# Substitutions in a minibinder against an Oceanispirochaeta C_GCAxxG_C_C family protein

The target was a C_GCAxxG_C_C family protein from Oceanispirochaeta, possibly a single domain of it.

Target sequence: MGILKKVQDSGQNRMNIKDPCDRAIDLHKQGFNSAQSVLGAFHEKLGIDEKTAIALAAGFGAGIGTMQKTCGALTGALMVLGCRYYDSDSVFESKQLLFEETQKILLAFNEKFGSTECFSLLKIDFHKPGGLQKVREKRLFETHCQAYIRESCRLLKEAGL

Starting minibinder: QPLTPVEQLEEFIESLSGGDFQAAEIELAIFRLHLAAAADGGPEARRRYEAYFAEQRRRLAEYGIDVTEDEYDEVARRAR

Here is the predicted structure of the unmutated complex.
């Protein structure tokens, strides 16, 4: 009896997995790209099913379809902002607020990491043979991309998510 | 049983990627992007693809893997 209660009472550590930021990291560790990880982690707060969130975000991985442009942690965050702030009953005002929140997130991310673009952030060309092997060997998904995911999730929470 | 070239490449990608589905998927997607650009993009795109694949073959040869572009494309098509 005590062992089962002890496992149940240690649920505080498992409650951190329910946090959207921790959920996004868990999704990324499962192999979802950064955009899928961020949008997918917020699916409940947005009122969309997780499968739909994963599908909508899929093309934004690897800096938009491997082109190493805007980081997927940011494009995923922008999709979250759109769902949160766009209001069809107040189109002009909600779009204005959405742009303000979008600028805040992009500027804060850029200030912290020095860029919003995958290539500048990782400094490894995915299109050069062996580039992704180096990404893996240097653990850049863990040391860089997951840090970008955590910061995007943190900035979303500051924006009211 | 000895592995076919396709099986050797699949095993290499999984092994050197450390089982990282995301890295493997991106690498294979990039190959298919270069191949498609070569098919549609004229002489310069074809030269870029040929240089890309020649470098890829040299890299793979260091691991004893010798694949044709059709065999590499098959691995990319079979990826999840």
């Amino acid at each position: 009896m005590g062992i089962l209660k002890k496992v149940q009472d240690s649920g505080q550590n498992r409650m951190n997995i329910k946090d959207p930021c921790d959920r996004a990291i868990d999704l990324h560790k499962q192999g979802f790209n950064s955009a899928q990880s961020v949008l997918g982690a917020f699916h409940e707060k947005l009122g969309i099913d997780e499968k739909t969130a994963i599908a909508l975000a899929a093309g934004f991985g690897a800096g938009i379809g491997t082109m190493q442009k805007t980081c997927g942690a940011l494009t995923g965050a922008l999709m979250v902002l759109g769902c949160r702030y766009y209001d069809s009953d107040s189109v002009f005002e909600s779009k204005q607020l959405l742009f303000e929140e979008t600028q805040k997130i992009l500027l804060a991310f850029n200030e912290k990491f020095g860029s919003t673009e995958c290539f500048s952030l990782l400094k490894i060309d995915f299109h050069k043979p062996g580039g992704l092997q180096k990404v893996r060997e240097k653990r850049l998904f863990e040391t860089h991309c997951q840090a970008y995911i955590r910061e995007s999730c943190r900035l979303l929470k500051e924006a009211g998510l | 049983q000895p592995l076919t070239p396709v099986e050797q490449l699949e095993e290499f990608i999984e092994s050197l990627s450390g089982g990282d589905f995301q890295a493997a998927e991106i690498e294979l997607a990039i190959f298919r992007l270069h191949l498609a650009a070569a098919a549609d993009g004229g002489p310069e795109a074809r030269r870029r693809y040929e240089a890309y694949f020649a470098e890829q073959r040299r890299r793979l040869a260091e691991y004893g893997i010798d694949v044709t572009e059709d065999e590499y494309d098959e691995v990319a098509r079979r990826a999840r």

All structures and changes in binding described here were computed, and none was checked by experiment.

## Helix 2 and its neighbours

The first variant changed binder glutamate 27 to serine, isoleucine 30 to valine and arginine 59 to phenylalanine, and was predicted to be beneficial. Val30 kept target Thr66 and His127 but no longer reached Phe126, while Ser27, like the glutamate, only grazed target Leu132. Phe59 lay against target Arg136, giving up the arginine's contacts with Pro129 and Gly130 and its hydrogen bond to Gln133. The binder shifted, and its Asp20 formed a salt bridge with target Arg136. No substitution could be credited alone, and all three entered the working design.

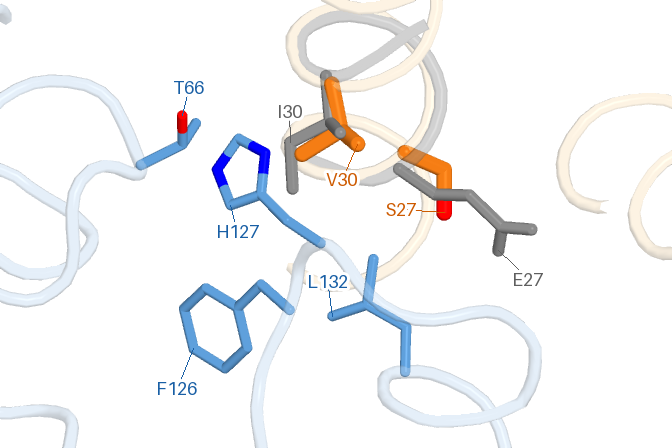
Isoleucine 30 to valine and glutamate 27 to serine near target Thr66, Phe126, His127 and Leu132, with old side chains gray, new ones orange and target residues blue. Throughout, dashed lines are the polar contacts of just the one model drawn; the text counts only contacts that most of the models share.

Substituting glycine 18 to tryptophan, phenylalanine 21 to lysine and glutamate 55 to leucine was predicted to be strongly deleterious. Trp18 spread across target His28, Lys29, Phe141, Glu142 and Gln146, but the glycine's backbone hydrogen bond to Lys29 disappeared. Lys21 lost contact with target Gly31, and Leu55 traded a hydrogen bond to the target Gly130 backbone for contact with Pro129. The added bulk apparently did not repay these losses.

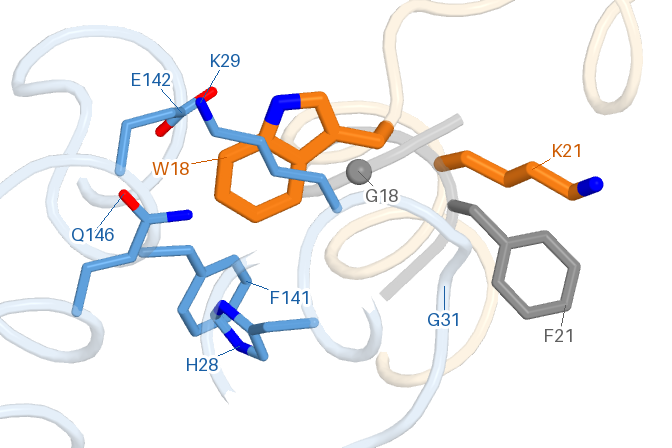
Glycine 18 to tryptophan and phenylalanine 21 to lysine, with target His28, Lys29, Gly31 and Phe141.

Serine 17 to leucine, alanine 23 to leucine and isoleucine 26 to valine were together predicted to be highly deleterious. Position 17 remained peripheral, and Leu23 added contact with target Leu132 and Phe141. The shorter Val26, however, lost target Ala62 and Thr66. The Asp20 salt bridge to target Arg136 also broke, as did the hydrogen bond from binder His34 to the target His127 backbone.

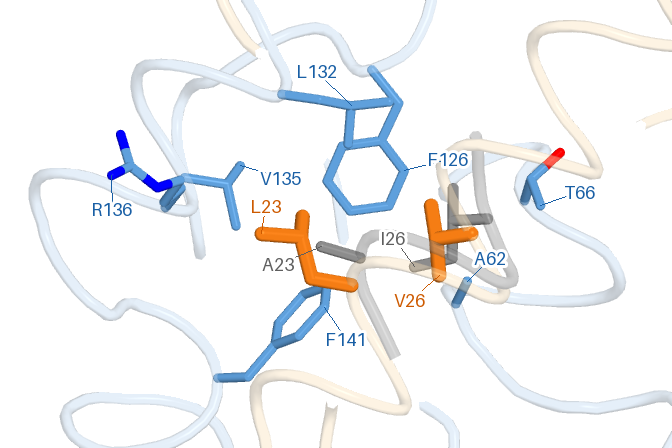
Isoleucine 26 to valine and alanine 23 to leucine among target Ala62, Thr66, Leu132, Arg136 and Phe141.

A strongly deleterious effect was predicted for glutamine 22 to asparagine, isoleucine 26 to valine and leucine 33 to arginine. No reliable binding arrangement emerged, so the new contacts were unknown. Gln22 had hydrogen-bonded to both the side chain and backbone of target His28, and Ile26 had occupied a largely nonpolar pocket; shortening both may have loosened the centre of the interface.

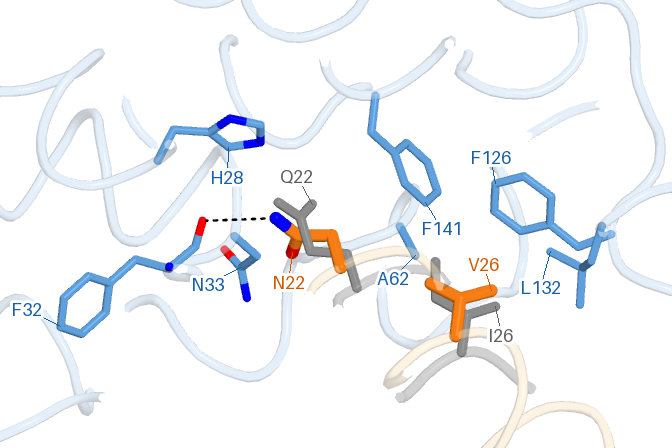
Isoleucine 26 to valine and glutamine 22 to asparagine near target His28, Phe32, Phe126 and Phe141.

The variant with phenylalanine 21 to glutamine, valine 30 to leucine and tyrosine 52 to histidine was predicted to be markedly deleterious. Gln21 gained a hydrogen bond to target Lys6, and His52 remained marginal. Leu30 left target Thr66 for Phe126 and Leu132, while the bonds from binder Asp20 to target Arg136 and from binder His34 to the target His127 backbone were lost. The differently branched leucine may have reseated the helix.

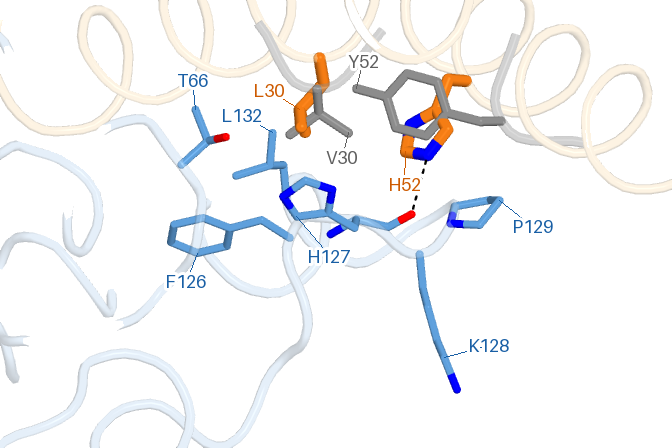
Valine 30 to leucine and tyrosine 52 to histidine beside target Thr66, Phe126, His127 and Pro129.

Reverting serine 27 to glutamate and phenylalanine 59 to arginine, along with glutamate 71 to aspartate, was predicted to be strongly deleterious. Arg59 regained its hydrogen bond to target Gln133, but the binder shifted, taking Asp20 away from target Arg136 and close to the like-charged Glu142. Since position 71 made no lasting contact, this suggested that Val30 alone did not account for the first variant's gain.

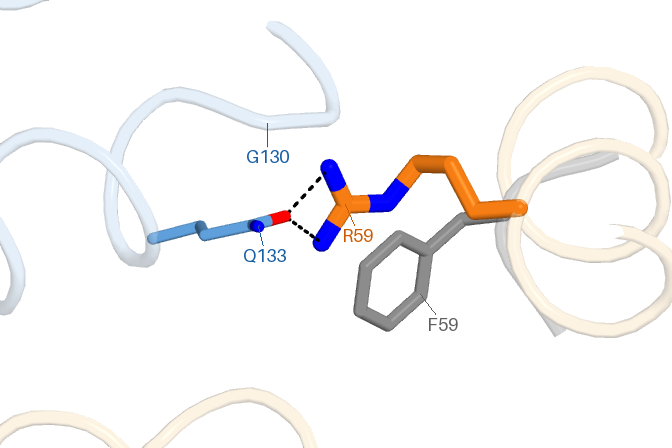
Phenylalanine 59 to arginine near target Gly130 and Gln133, with the old binder laid onto the new pose.

## The Phe126 and Leu132 pocket

Aspartate 20 to glutamate, isoleucine 26 to valine and phenylalanine 59 to leucine were jointly predicted to be highly deleterious. Glu20 kept the salt bridge to target Arg136 but not the aspartate's pairing with Arg139. Val26 lost target Phe141, and Leu59 touched target Gln133 instead of Arg136. Conserving charge and nonpolar character evidently did not preserve the fit.

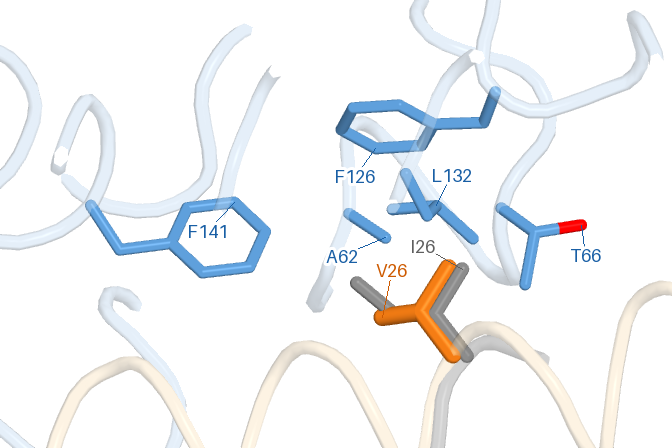
Isoleucine 26 to valine among target Ala62, Thr66, Phe126, Leu132 and Phe141.

On its own, isoleucine 26 to threonine was predicted to be strongly deleterious. Threonine kept target Thr66, Phe126 and Leu132 but lost Ala62 and Phe141, and the bonds from binder Asp20 to target Arg136 and binder His34 to the target His127 backbone broke. A smaller side chain bearing a hydroxyl probably filled this greasy pocket poorly, consistent with the losses in every Val26 variant.

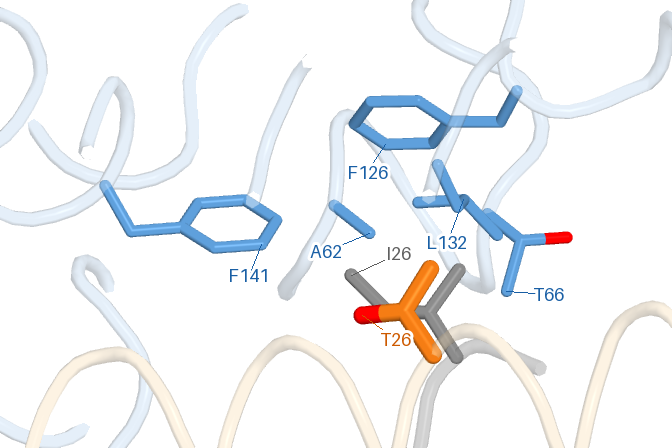
Isoleucine 26 to threonine among target Ala62, Thr66, Phe126, Leu132 and Phe141.

## The flanks of the pocket

Changing alanine 29 to glycine, leucine 33 to glutamine and glutamate 55 to asparagine was predicted to be highly deleterious, and left the binder without a dependable placement. Ala29 and Leu33 had only brushed the target, while Glu55 had hydrogen-bonded to the target Gly130 backbone. Glycine may have destabilized helix 2, but the contacts did not establish a cause.

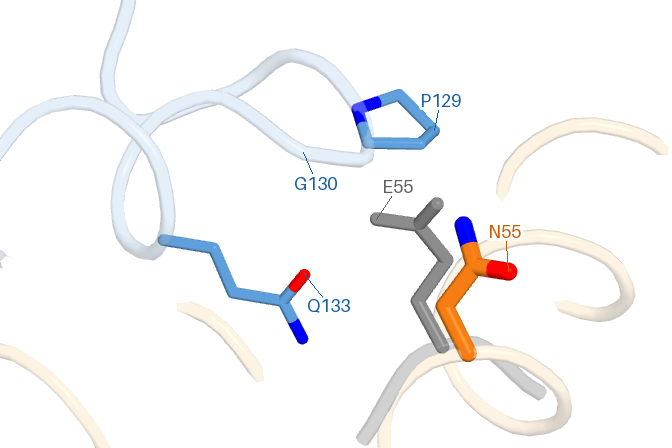
Glutamate 55 to asparagine near target Pro129, Gly130 and Gln133, with the variant laid onto the earlier design's pose.

For glutamine 22 to arginine, tyrosine 52 to phenylalanine and phenylalanine 59 to tyrosine, the prediction was strongly deleterious. Again the complex could not be modelled with confidence. The aromatic exchanges each altered only a hydroxyl, so a long, charged arginine in the space Gln22 had occupied between target His28, Gly31 and Phe141 was a plausible but unproven cause.

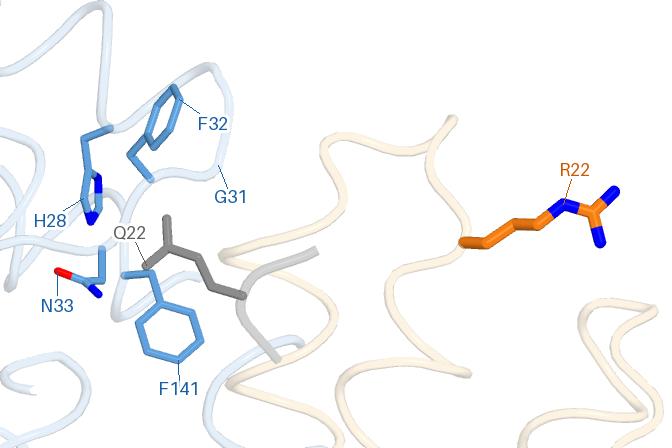
Glutamine 22 to arginine near target His28, Gly31 and Phe141, with the variant laid onto the earlier design's pose.

Glycine 19 to leucine, phenylalanine 21 to serine and glutamate 55 to histidine were predicted to be beneficial in combination. Leu19 replaced a backbone hydrogen bond to target Glu142 with side-chain contacts to His28, Phe141 and Glu142. His55 rested against target Pro129 and Gly130 in place of the glutamate's hydrogen bond. The new packing appeared to outweigh the loss of target Gly31 at position 21 and of the hydrogen bond between Gln22 and the target His28 side chain. This became the working design.

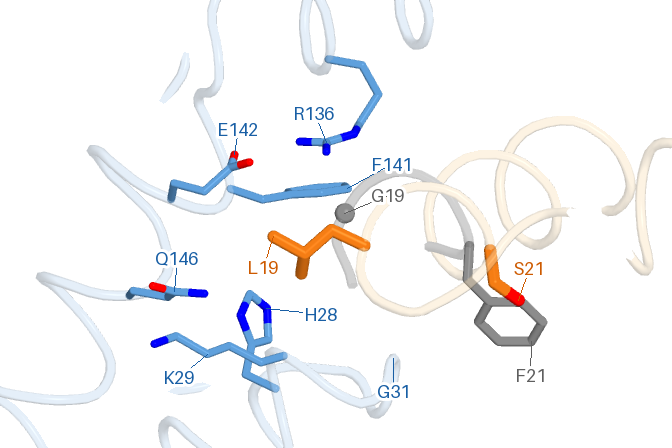
Glycine 19 to leucine and phenylalanine 21 to serine, with target His28, Gly31, Phe141 and Glu142.

The set of glutamine 22 to histidine, alanine 51 to isoleucine and tyrosine 52 to leucine was predicted to be markedly deleterious. His22 retained target Gly31, Asn33 and Phe141 but lacked the glutamine's hydrogen bond to the Phe32 backbone. Ile51 gained target Pro129, whereas Leu52 largely withdrew from target Lys128. Binder His34 also lost its bond to the target His127 backbone, so missing hydrogen bonds may have contributed.

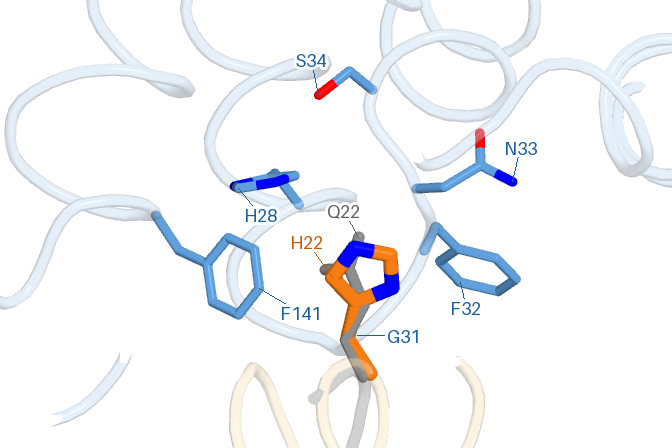
Glutamine 22 to histidine beside target Gly31, Phe32, Asn33 and Phe141.

## Along the face of helix 2

The single substitution leucine 33 to tyrosine was predicted to be beneficial. Leucine had hardly reached target Met67 and His127, whereas tyrosine lay against both. The longer aromatic side chain probably closed a gap at this edge, and a ring is well suited to methionine and histidine neighbours. Tyr33 joined the working design.

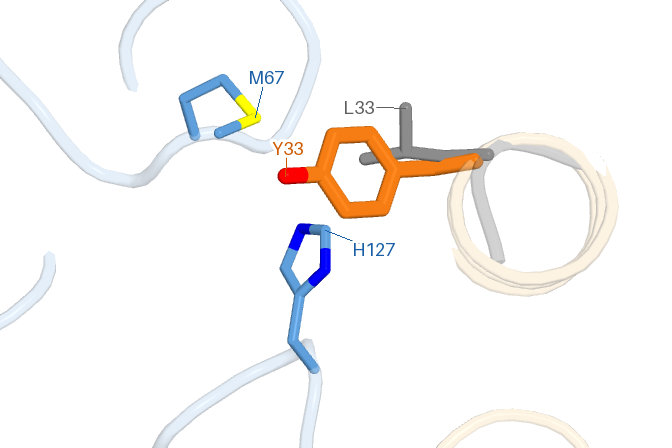
Leucine 33 to tyrosine beside target Met67 and His127.

In this new background, isoleucine 26 to threonine was predicted to be strongly deleterious. Thr26 lost target Ala62 and Thr66, binder Leu19 lost target Phe141, and the Asp20 salt bridge to target Arg136 broke. The added packing elsewhere apparently could not compensate for an underfilled pocket.

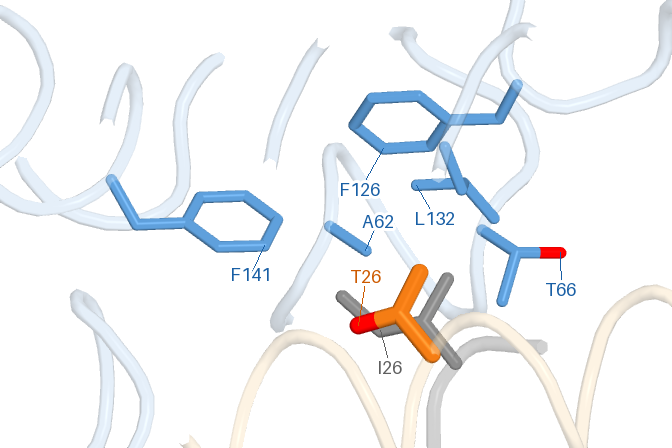
Isoleucine 26 to threonine in the Tyr33 design, with target Ala62, Thr66, Phe126 and Leu132.

Returning leucine 19 to glycine, serine 27 to glutamate and histidine 55 to glutamate was predicted to be deleterious. Gly19 recovered its backbone bond to target Glu142, Glu27 paired with target Arg136, and Gln22 bonded to target His28 again. These polar gains seemingly did not offset the loss of the leucine's packing and of a hydrogen bond that His55 had made to target Gln133.

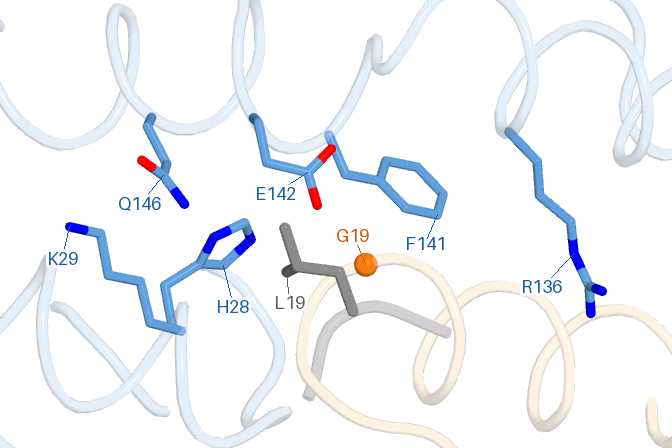
Leucine 19 to glycine near target His28, Phe141 and Glu142.

## Helix 3 and the adjoining helix 2 positions

A strongly deleterious result was predicted for alanine 23 to threonine, histidine 55 to glutamate and alanine 61 to arginine. Thr23 lost the alanine's contact with target Arg136. Glu55 only skimmed the target loop that histidine had engaged at Pro129 and Gly130, and both it and binder Phe59 disengaged from target Gln133. Position 61 stayed off the interface, which pointed tentatively to the other two substitutions.

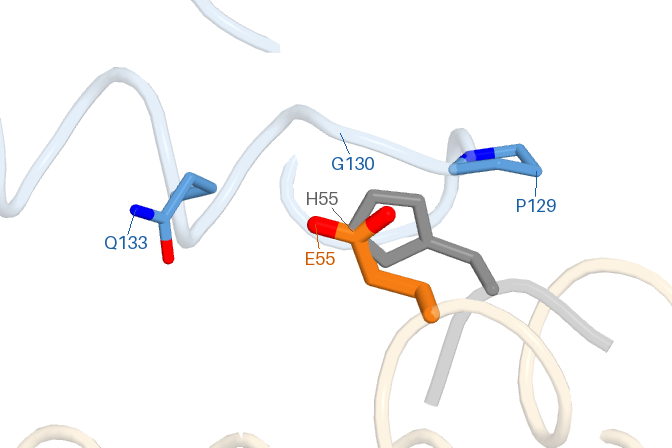
Histidine 55 to glutamate beside target Pro129, Gly130 and Gln133.

Tyrosine 63 to histidine was predicted to be neutral and was not adopted. Although Tyr63 had hydrogen-bonded to target Gln133 in the starting design, neither residue made persistent contact here, which probably explained the tolerance.

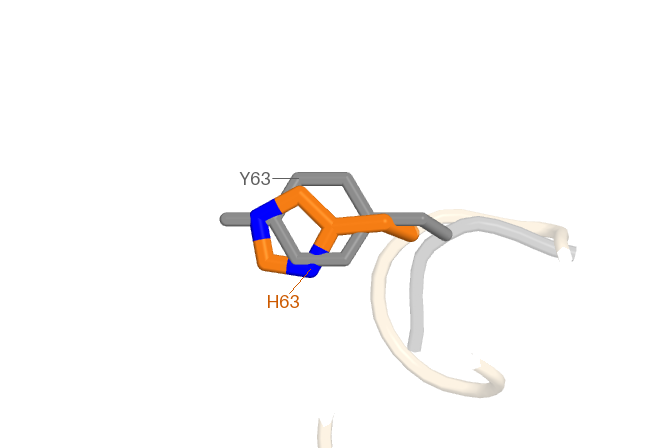
Tyrosine 63 to histidine, with no target residue close enough to be drawn.

Glutamine 22 to leucine, alanine 23 to serine and histidine 34 to phenylalanine were together predicted to be deleterious. Ser23 kept target Arg136, and Leu22 and Phe34 remained against the target, but their hydrogen bonds to the target Phe32 backbone and to His127, respectively, were gone. Nonpolar contact seemed an inadequate replacement for these bonds.

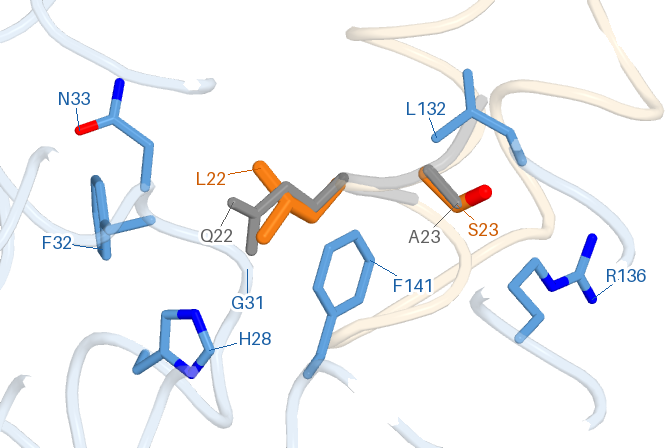
Glutamine 22 to leucine and alanine 23 to serine near target Phe32, Asn33, Arg136 and Phe141.

## The complete interface

The best design was the working design established by leucine 33 to tyrosine. It also carried Leu19, Ser21, Ser27, Val30, His55 and Phe59, had a confidently modelled interface, and was predicted to be a large improvement on the start.

Final sequence: QPLTPVEQLEEFIESLSGLDSQAAEISLAVFRYHLAAAADGGPEARRRYEAYFAHQRRFLAEYGIDVTEDEYDEVARRAR

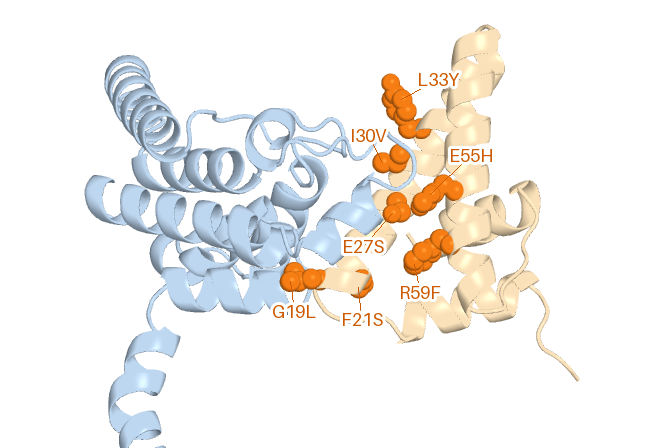
The final complex, with the target pale blue, the binder pale orange and side chains differing from the start as orange spheres.

The predictions favored a nonpolar stripe along binder helix 2: isoleucine at 26 in the pocket of target Ala62, Thr66, Phe126 and Leu132, and tyrosine at 33 against target Met67 and His127. Both preferences rested on single substitutions. Evidence from combined substitutions supported leucine at 19 against target His28 and Phe141, a small alanine at 23, and valine at 30.

Around that stripe, the predictions favored specific polar partners: binder Asp20 for target Arg136, Gln22 for the target Phe32 backbone, and His34 for target His127. On helix 3 they favored Tyr52 against target Lys128, His55 against the target Pro129–Gly130 loop, and Phe59 beside target Gln133. They argued against a smaller or polar residue at 26 and, less directly, against replacing Gln22, restoring Glu55, or adding contacts at the expense of the Asp20 salt bridge.